# Nanobody variants against ribosomal protein uS9

The target is small ribosomal subunit protein uS9 from the Parcubacteria group.

Target sequence: MADKATKTGTMERAVGRRKTAAARVRLMPGKGIITINGRPLEDYFPLSVWQEKVVAPLAVANREKELDVTVRVAGGGVSGQADAVRHGIARALIKWNEDLRPVLRAEGLLTRDQRAKERKKPGLHRARRGHQWRKR

Starting nanobody, numbered sequentially along the chain: QLQLVESGGGLVQAGGSMRLSCAASGTSGFQWMGWHRQAPGKQRELVAKIVFKYINYDDSVKGRFTISRDNTKNTVYLQMNSLKVEDTAVYYCAAASQSDDDRPYWGQGTQVTVSS

A model of the two together, with the target as the first chain:
Amino acid sequence: MADKATKTGTMERAVGRRKTAAARVRLMPGKGIITINGRPLEDYFPLSVWQEKVVAPLAVANREKELDVTVRVAGGGVSGQADAVRHGIARALIKWNEDLRPVLRAEGLLTRDQRAKERKKPGLHRARRGHQWRKR
Amino acid sequence: QLQLVESGGGLVQAGGSMRLSCAASGTSGFQWMGWHRQAPGKQRELVAKIVFKYINYDDSVKGRFTISRDNTKNTVYLQMNSLKVEDTAVYYCAAASQSDDDRPYWGQGTQVTVSS
Repeated sequence: MADKATKTGTMERAVGRRKTAAARVRLMPGKGIITINGRPLEDYFPLSVWQEKVVAPLAVANREKELDVTVRVAGGGVSGQADAVRHGIARALIKWNEDLRPVLRAEGLLTRDQRAKERKKPGLHRARRGHQWRKR
Repeated sequence: QLQLVESGGGLVQAGGSMRLSCAASGTSGFQWMGWHRQAPGKQRELVAKIVFKYINYDDSVKGRFTISRDNTKNTVYLQMNSLKVEDTAVYYCAAASQSDDDRPYWGQGTQVTVSS
């Protein structure tokens, strides 16, 4: 008699983030229409690599043709926005159906990437700061 | 005009293997391609699909069937191993974009018959 957290007709909302990008995601039953900032997915994200990121959580959950998604995304660059949208969709999917958590976690879609600043100082310590008296 | 042409069906003995092919003409760039099947008197059901790099199978075919695609030929394949009589059906290729209002385009189907 007790049902899982699956709800018919439920709209779910979540926020995804990557670096300075934030994506407000709305997820509802539908036919697989994805709209980003009022534009079709392929219009807003013209490169296949970005589209793949956005679709990934839906494809992993086998829901890419069963759910409509609308997204308001801002901040960061286009790749960061695609990552933020992916993260937000994954979080919305879990709210929509908690049974999706294991498959989304297995694909690494629930974590926010914390490598926002790629540290490019691999070797030099503070010794570099006083080294410029080679003005000879 | 887009056309999907299936090939590779026929008669096969239970336990055998068969490979289906589906070539898309007239365009490229479908993000969603897949195979459905319809047994007599039954509804058409999804067998396998590929969406970008993500692949899903119906539980009844996992471990036996493998879907793949060749983007240079705009072709999707279904390798079917360890066939069972219940796999007998007309197999349909389908393709779609993730755009608004796109519907799957369907091929005309190819018969697969598995005899015991």

All structures and binding effects here are computed predictions, so experiments might show something different.

## 1. Trp32Glu/Asp100Leu

Does Trp32Glu/Asp100Leu in the binder sacrifice predicted binding strength?

Prediction: Yes, a great deal, so the starting design remains the parent sequence. Binder Trp32, in CDR1, hydrogen-bonds to target Glu64 and lies against Glu64 and Lys65, while Asp100, in CDR3, only grazes target Ile33. The variant has no reliable placement. Glutamate may be repelled by Glu64, though neither mutation is tested alone.

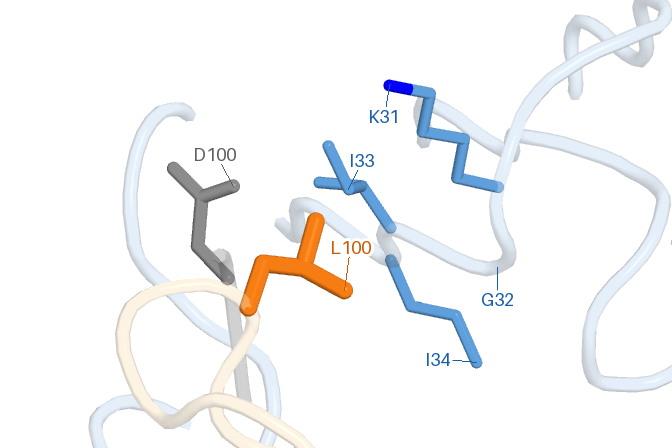
Asp100Leu overlaid on the parent pose near target Lys31 to Ile34, with the old side chain gray, the new one orange and target residues blue. Each close-up shows one of several predicted models, with close polar atoms joined by dashes; the discussion ignores those that don't recur across predictions.

## 2. Asp100Pro/Asp102Gly

If the binder carried Asp100Pro/Asp102Gly, would its modelled binding get stronger?

Prediction: Yes, much stronger, and this becomes the parent sequence. These CDR3 aspartates only brush target Ile33 and Lys65. Pro100 now grazes target Pro40, and the Gly102 backbone hydrogen-bonds to Lys65. Target Glu42 gains packing from binder Gln98 but loses a hydrogen bond from binder Gln31. Proline and glycine may together favor a better-fitting loop shape.

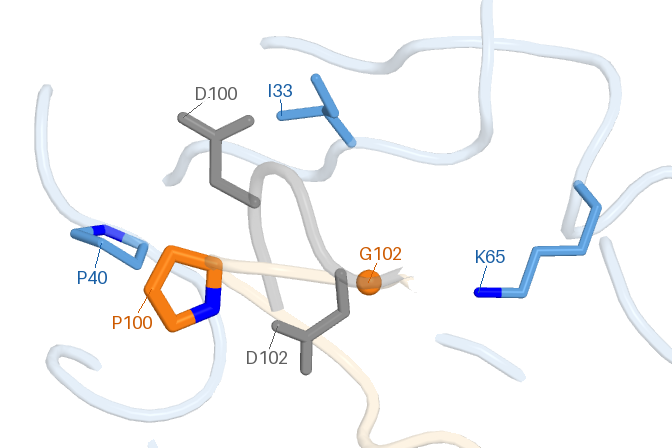
Asp100Pro/Asp102Gly with target Ile33, Pro40 and Lys65.

## 3. Gln98Phe/Pro100Asp

Would you expect Gln98Phe/Pro100Asp to loosen the binder's hold?

Prediction: Yes, the modelled hold loosens greatly, and the parent sequence stays. Binder Gln98 rests against target Leu41 and Glu42, with a backbone hydrogen bond to Glu42. The variant cannot be placed with confidence. Removing Pro100 may undo a useful CDR3 shape, but this pair cannot separate the two effects.

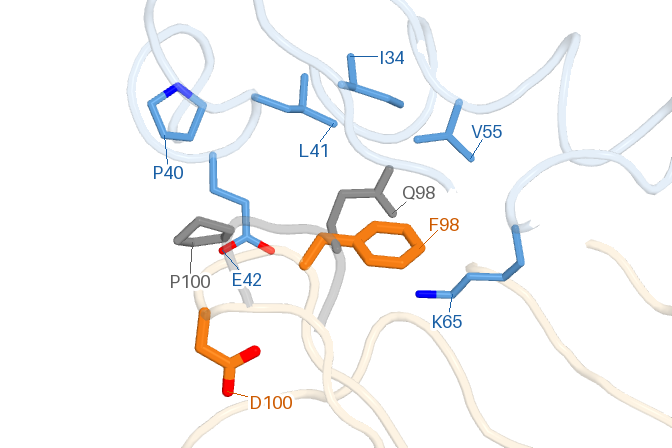
Gln98Phe/Pro100Asp overlaid on the parent pose near target Pro40, Leu41 and Glu42.

## 4. Lys49Gly/Ser97Asn

Is Lys49Gly/Ser97Asn bad news for predicted binding?

Prediction: Yes, very bad news, and neither mutation is kept. Binder Lys49, in CDR2, forms a salt bridge with target Glu64 and a hydrogen bond with Asn62, whereas binder Ser97 makes only glancing contacts. No dependable complex emerges, plausibly because glycine removes the positive side chain that serves this acidic spot.

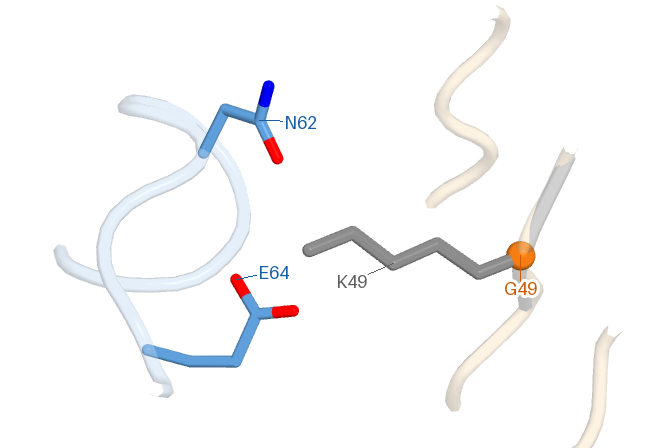
Lys49Gly overlaid on the parent pose beside target Asn62 and Glu64.

## 5. Gln31Pro/Ser97Tyr/Gln98Phe

What is the effect of Gln31Pro/Ser97Tyr/Gln98Phe on computed affinity?

Prediction: Affinity increases, giving a new parent sequence. Binder Phe98 keeps the Leu41 contact and Glu42 backbone bond, and also reaches target Val55 and Glu64. Tyr97 adds a backbone hydrogen bond to target Lys65, while Pro31 gives up a faint touch on target Gln51. An aromatic ring probably suits the nonpolar Leu41 and Val55, although the gain belongs to the three mutations jointly.

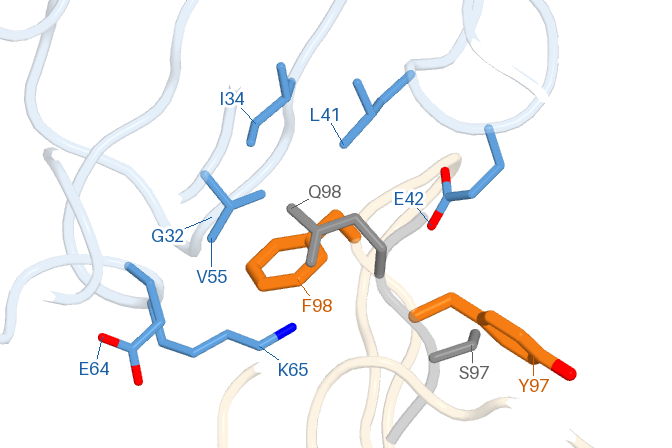
Ser97Tyr/Gln98Phe with target Leu41, Val55, Glu64 and Lys65.

## 6. Phe52Met/Tyr54Arg

Does Phe52Met/Tyr54Arg tend to improve or spoil predicted binding?

Prediction: It spoils it badly and is set aside. These CDR2 rings cover a helical stretch of the target: Phe52 meets Ser48, Gln51, Glu52 and Val55, and Tyr54 meets Ala56, Ala59 and Val60. The variant's placement is uncertain. Charged arginine seems a poor partner for the second, nonpolar patch.

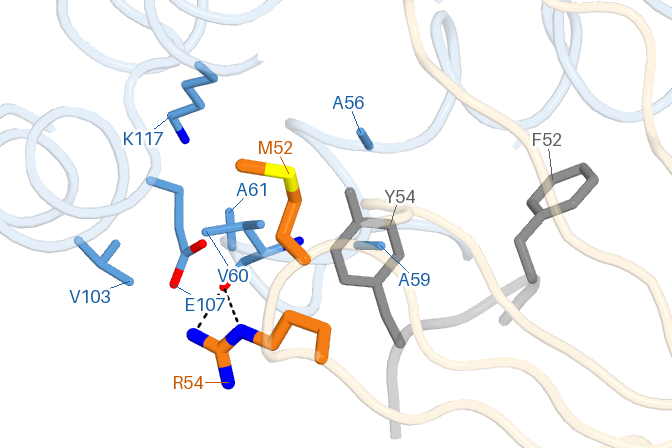
Phe52Met/Tyr54Arg with target Ala56, Ala59, Val60 and Glu107.

## 7. Trp32Tyr/Phe98Tyr

Does Trp32Tyr/Phe98Tyr sacrifice modelled binding strength?

Prediction: Yes, strength is lost, and the parent sequence stands. Binder Tyr98 retains the phenylalanine's contacts and adds target Ile34. Tyr32 still lies against target Glu64 and Lys65 but lacks tryptophan's hydrogen bond to Glu64, and binder Tyr97 loses its bond to Lys65. The missing bonds may outweigh the extra packing.

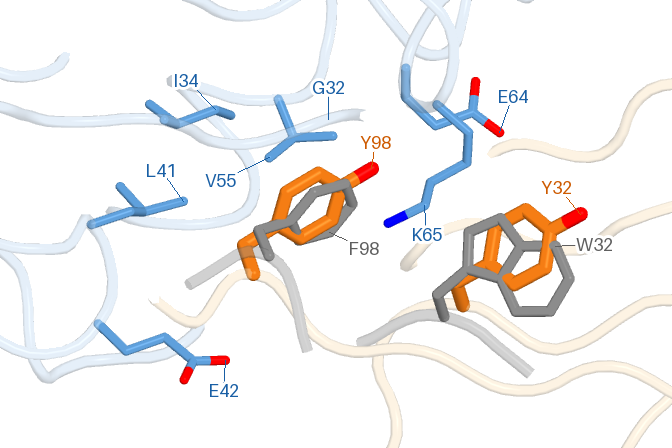
Trp32Tyr/Phe98Tyr with target Ile34, Leu41, Glu64 and Lys65.

## 8. Trp32Arg/Asn56Tyr/Ala96Ser

If the binder carried Trp32Arg/Asn56Tyr/Ala96Ser, would predicted binding get stronger?

Prediction: No, it would weaken sharply, so the variant is dropped. Arg32 loses the hydrogen bond to target Glu64 and puts a positive charge near target Lys65, a likely repulsion. Binder Val51 and Phe98 also leave Glu64, and Tyr97 loses its Lys65 bond. Tyr56 meets target Asn62 more fully than asparagine does, while Ser96, like alanine, only skims Lys65.

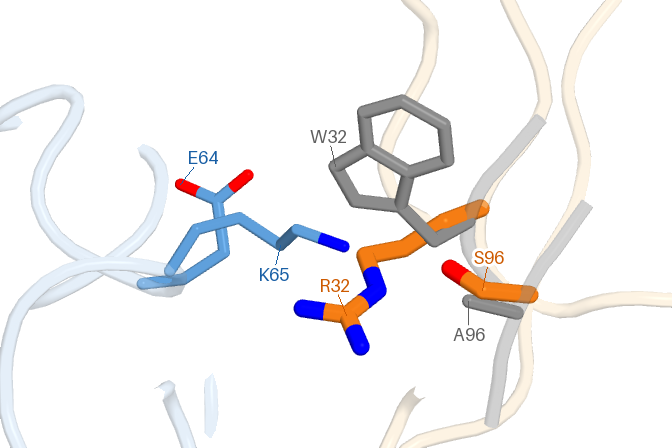
Trp32Arg/Ala96Ser with target Glu64 and Lys65.

## 9. Val51Asn/Ser99His/Pro100Ser

Would you expect Val51Asn/Ser99His/Pro100Ser to loosen the binder's hold?

Prediction: Yes, the computed hold loosens greatly, and nothing is carried forward. Binder Val51 sits against target Ala59 and Glu64, Ser99 touches target Pro40 and hydrogen-bonds to Glu42, and Pro100 grazes target Ile33. With no trustworthy pose for the variant, added polarity at 51, bulk at 99 and flexibility at 100 are all possible causes.

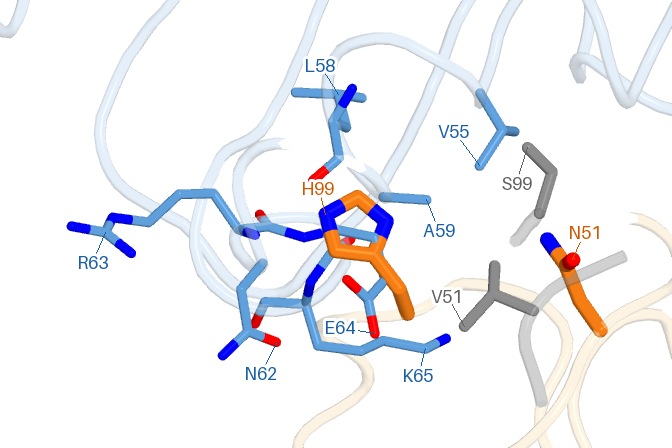
Val51Asn/Ser99His overlaid on the parent pose, with target Val55, Ala59 and Glu64.

## 10. Tyr54Trp/Phe98Ile

Is Tyr54Trp/Phe98Ile bad news for modelled binding?

Prediction: Yes, it is bad news, and the parent sequence is retained. Binder Trp54 keeps tyrosine's contacts and adds target Glu52. Ile98 holds target Leu41 and Val55 and gains Ile34, but no longer reaches Glu64. That shorter reach may matter, though the contacts do not clearly explain the decline.

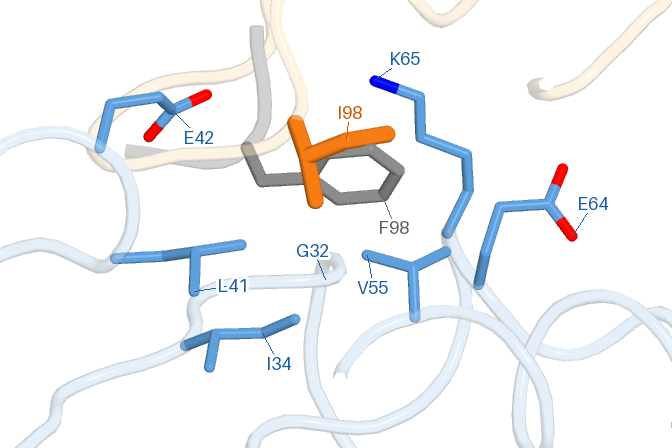
Phe98Ile with target Ile34, Leu41, Val55 and Glu64.

## 11. Tyr54Leu/Phe98Asn/Gly102Glu

How does Tyr54Leu/Phe98Asn/Gly102Glu affect computed affinity?

Prediction: Affinity falls steeply, and the variant is discarded. It removes two rings from nonpolar target patches and replaces the glycine whose backbone bonds to target Lys65. No convincing binding mode remains, and any of the three changes could contribute.

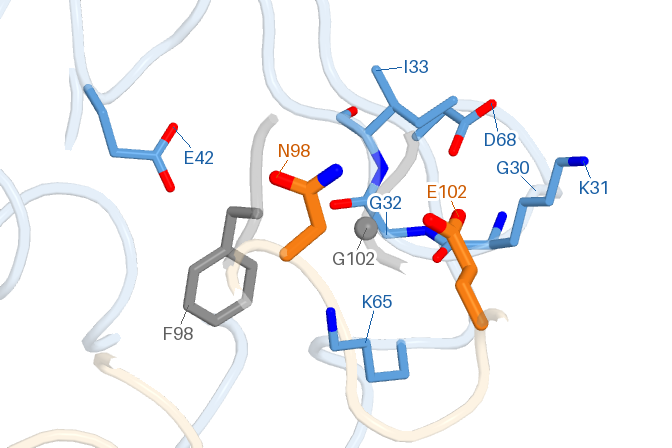
Phe98Asn/Gly102Glu overlaid on the parent pose near target Lys31, Glu42, Lys65 and Asp68.

## 12. Trp32Tyr/Pro100Asp

Does Trp32Tyr/Pro100Asp tend to improve or spoil predicted binding?

Prediction: It spoils it severely and is not kept. The variant gives up the tryptophan that bonds to target Glu64 and cannot be positioned reliably. Tyr32 still allows a pose in variant 7, whereas restoring Asp100 also accompanies a large drop in variant 3. Since Pro100 hardly contacts the target, its value may lie in shaping CDR3.

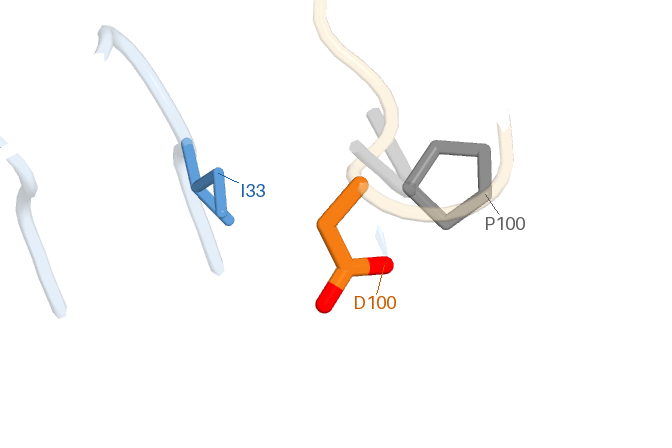
Pro100Asp overlaid on the parent pose beside target Ile33.

## 13. Trp32Tyr/Ala96Glu

Does Trp32Tyr/Ala96Glu sacrifice predicted binding strength?

Prediction: Yes, strength drops, leaving the parent sequence in place. Binder Glu96 turns a faint contact with target Lys65 into a salt bridge. However, Tyr32 loses target Glu64, Phe98 loses target Leu41, and binder Tyr97 and Gly102 lose their backbone bonds to Lys65. The new charge pair apparently cannot repay these losses.

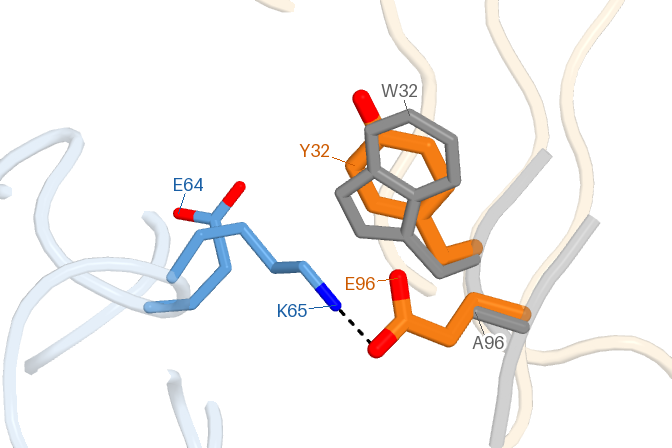
Trp32Tyr/Ala96Glu with target Glu64 and Lys65.

## 14. Phe52Thr/Phe98Gln

If the binder carried Phe52Thr/Phe98Gln, would modelled binding get stronger?

Prediction: No, it would be far weaker, so both phenylalanines stay. Each ring touches target Val55, and with polar replacements no credible pose is found. Earlier parent sequences dock with Gln98, which suggests that losing Phe52, or both rings together, is the larger problem.

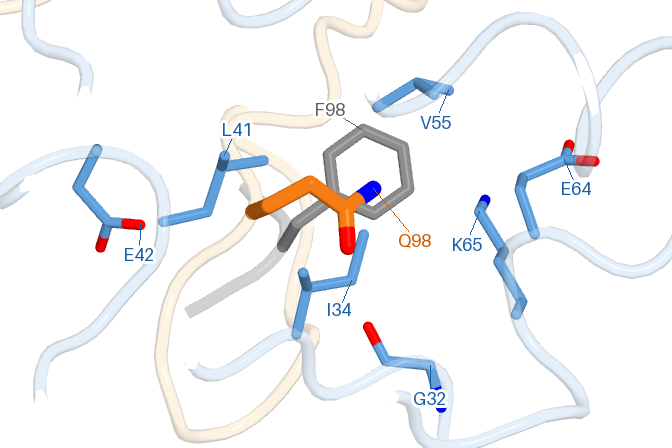
Phe98Gln with target Leu41, Glu42, Val55 and Glu64.

## 15. Asn56Ser/Pro104Asp

Would you expect Asn56Ser/Pro104Asp to loosen the binder's hold?

Prediction: No, the modelled hold tightens, and this becomes the parent sequence. In CDR2, Ser56 hydrogen-bonds to target Asn62, which asparagine only brushes. In CDR3, Asp104 forms a salt bridge with target Lys65, where proline has no lasting contact. Binder Phe98 gains a backbone-to-backbone hydrogen bond with target Ile34, while Tyr97 and Gly102 lose their Lys65 bonds. The new polar contacts seem to outweigh the old.

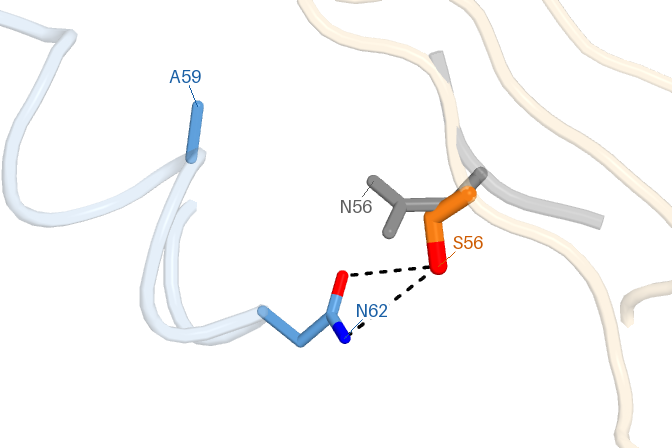
Asn56Ser with target Ala59 and Asn62.

## 16. Tyr54Phe/Ser56Asn

Is Tyr54Phe/Ser56Asn bad news for predicted binding?

Prediction: No, neither good nor bad, and the parent sequence stays. Binder Phe54 covers target Ala56, Ala59 and Val60 as tyrosine does, while Asn56 gives up the hydrogen bond to target Asn62. Unless the effects cancel, neither that bond nor the tyrosine hydroxyl matters much, which hints that Asp104 matters more in variant 15.

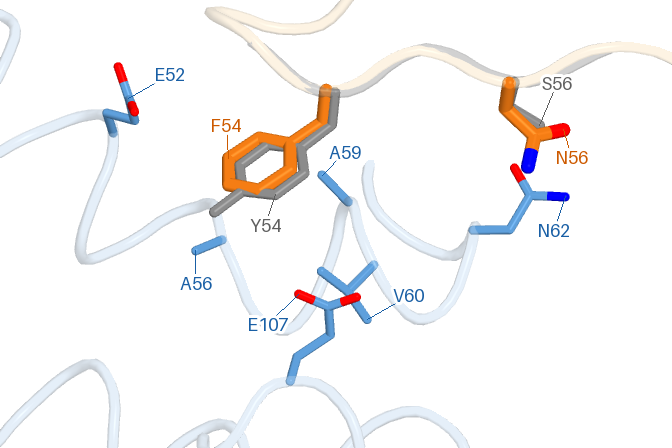
Tyr54Phe/Ser56Asn with target Ala56, Ala59, Val60 and Asn62.

## 17. Trp32Met/Tyr54Lys/Phe98Pro

What does Trp32Met/Tyr54Lys/Phe98Pro do to computed affinity?

Prediction: Affinity decreases greatly, and the parent sequence is unchanged. Three interface rings disappear, and the variant has no well-defined pose. Methionine cannot donate a hydrogen bond to target Glu64, lysine probably suits the nonpolar helical patch poorly, and proline may disrupt the backbone bonds to target Ile34 and Glu42.

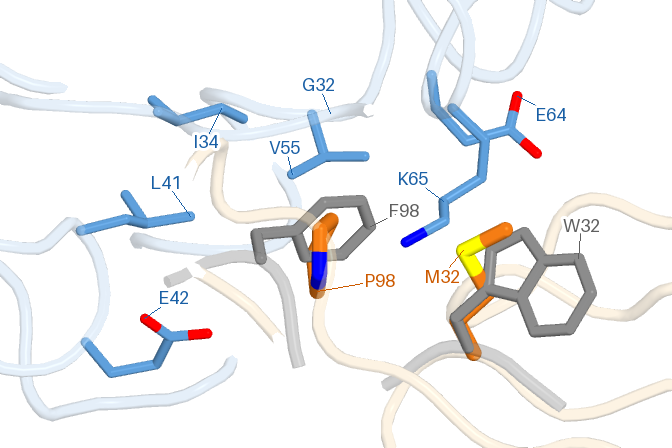
Trp32Met/Phe98Pro overlaid on the parent pose near target Ile34, Glu42, Glu64 and Lys65.

## The overall best design

Variant 15 ranks highest, with predicted binding far better than that of the starting design. It carries Gln31Pro/Asn56Ser/Ser97Tyr/Gln98Phe/Asp100Pro/Asp102Gly/Pro104Asp.

Final sequence: QLQLVESGGGLVQAGGSMRLSCAASGTSGFPWMGWHRQAPGKQRELVAKIVFKYISYDDSVKGRFTISRDNTKNTVYLQMNSLKVEDTAVYYCAAAYFSPDGRDYWGQGTQVTVSS

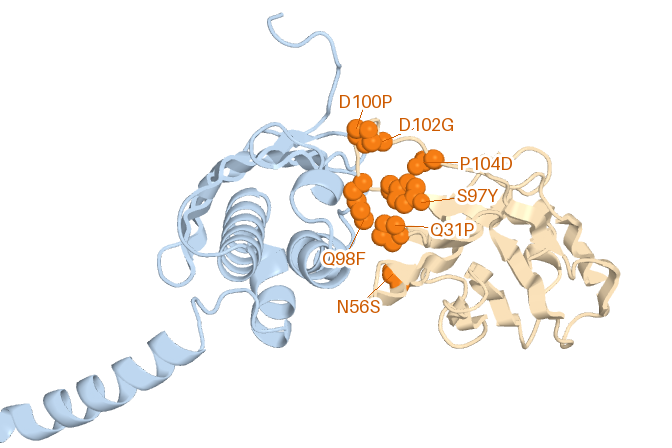
The whole final complex, with the target pale blue, the binder pale orange and side chains that differ from the start as orange spheres.

## What this target wants from a binder

Every variant changes several residues, so preferences at single positions are inferences.

The predictions favor aromatic side chains over the target's nonpolar surface: Phe52 against target Gln51, Glu52 and Val55, tyrosine or phenylalanine at 54 against target Ala56, Ala59 and Val60, and Phe98 against target Ile34, Leu41 and Val55. Nonpolar Val51 adds packing against target Ala59 and Glu64.

At the target loop bearing Asn62, Glu64 and Lys65, they favor complementary charges and hydrogen bonds. Binder Trp32 bonds to Glu64, Lys49 engages Asn62 and Glu64, and Asp104 pairs with Lys65. Serine or asparagine appears acceptable at binder position 56. In CDR3, Pro100 and Gly102 are favored together, probably for loop shape.

The predictions disfavor variants that replace Trp32 or Lys49, strip the rings from 52, 54 or 98, restore Asp100, or bring a positive charge close to target Lys65. An added contact, even a salt bridge, is best judged alongside the contacts lost with it.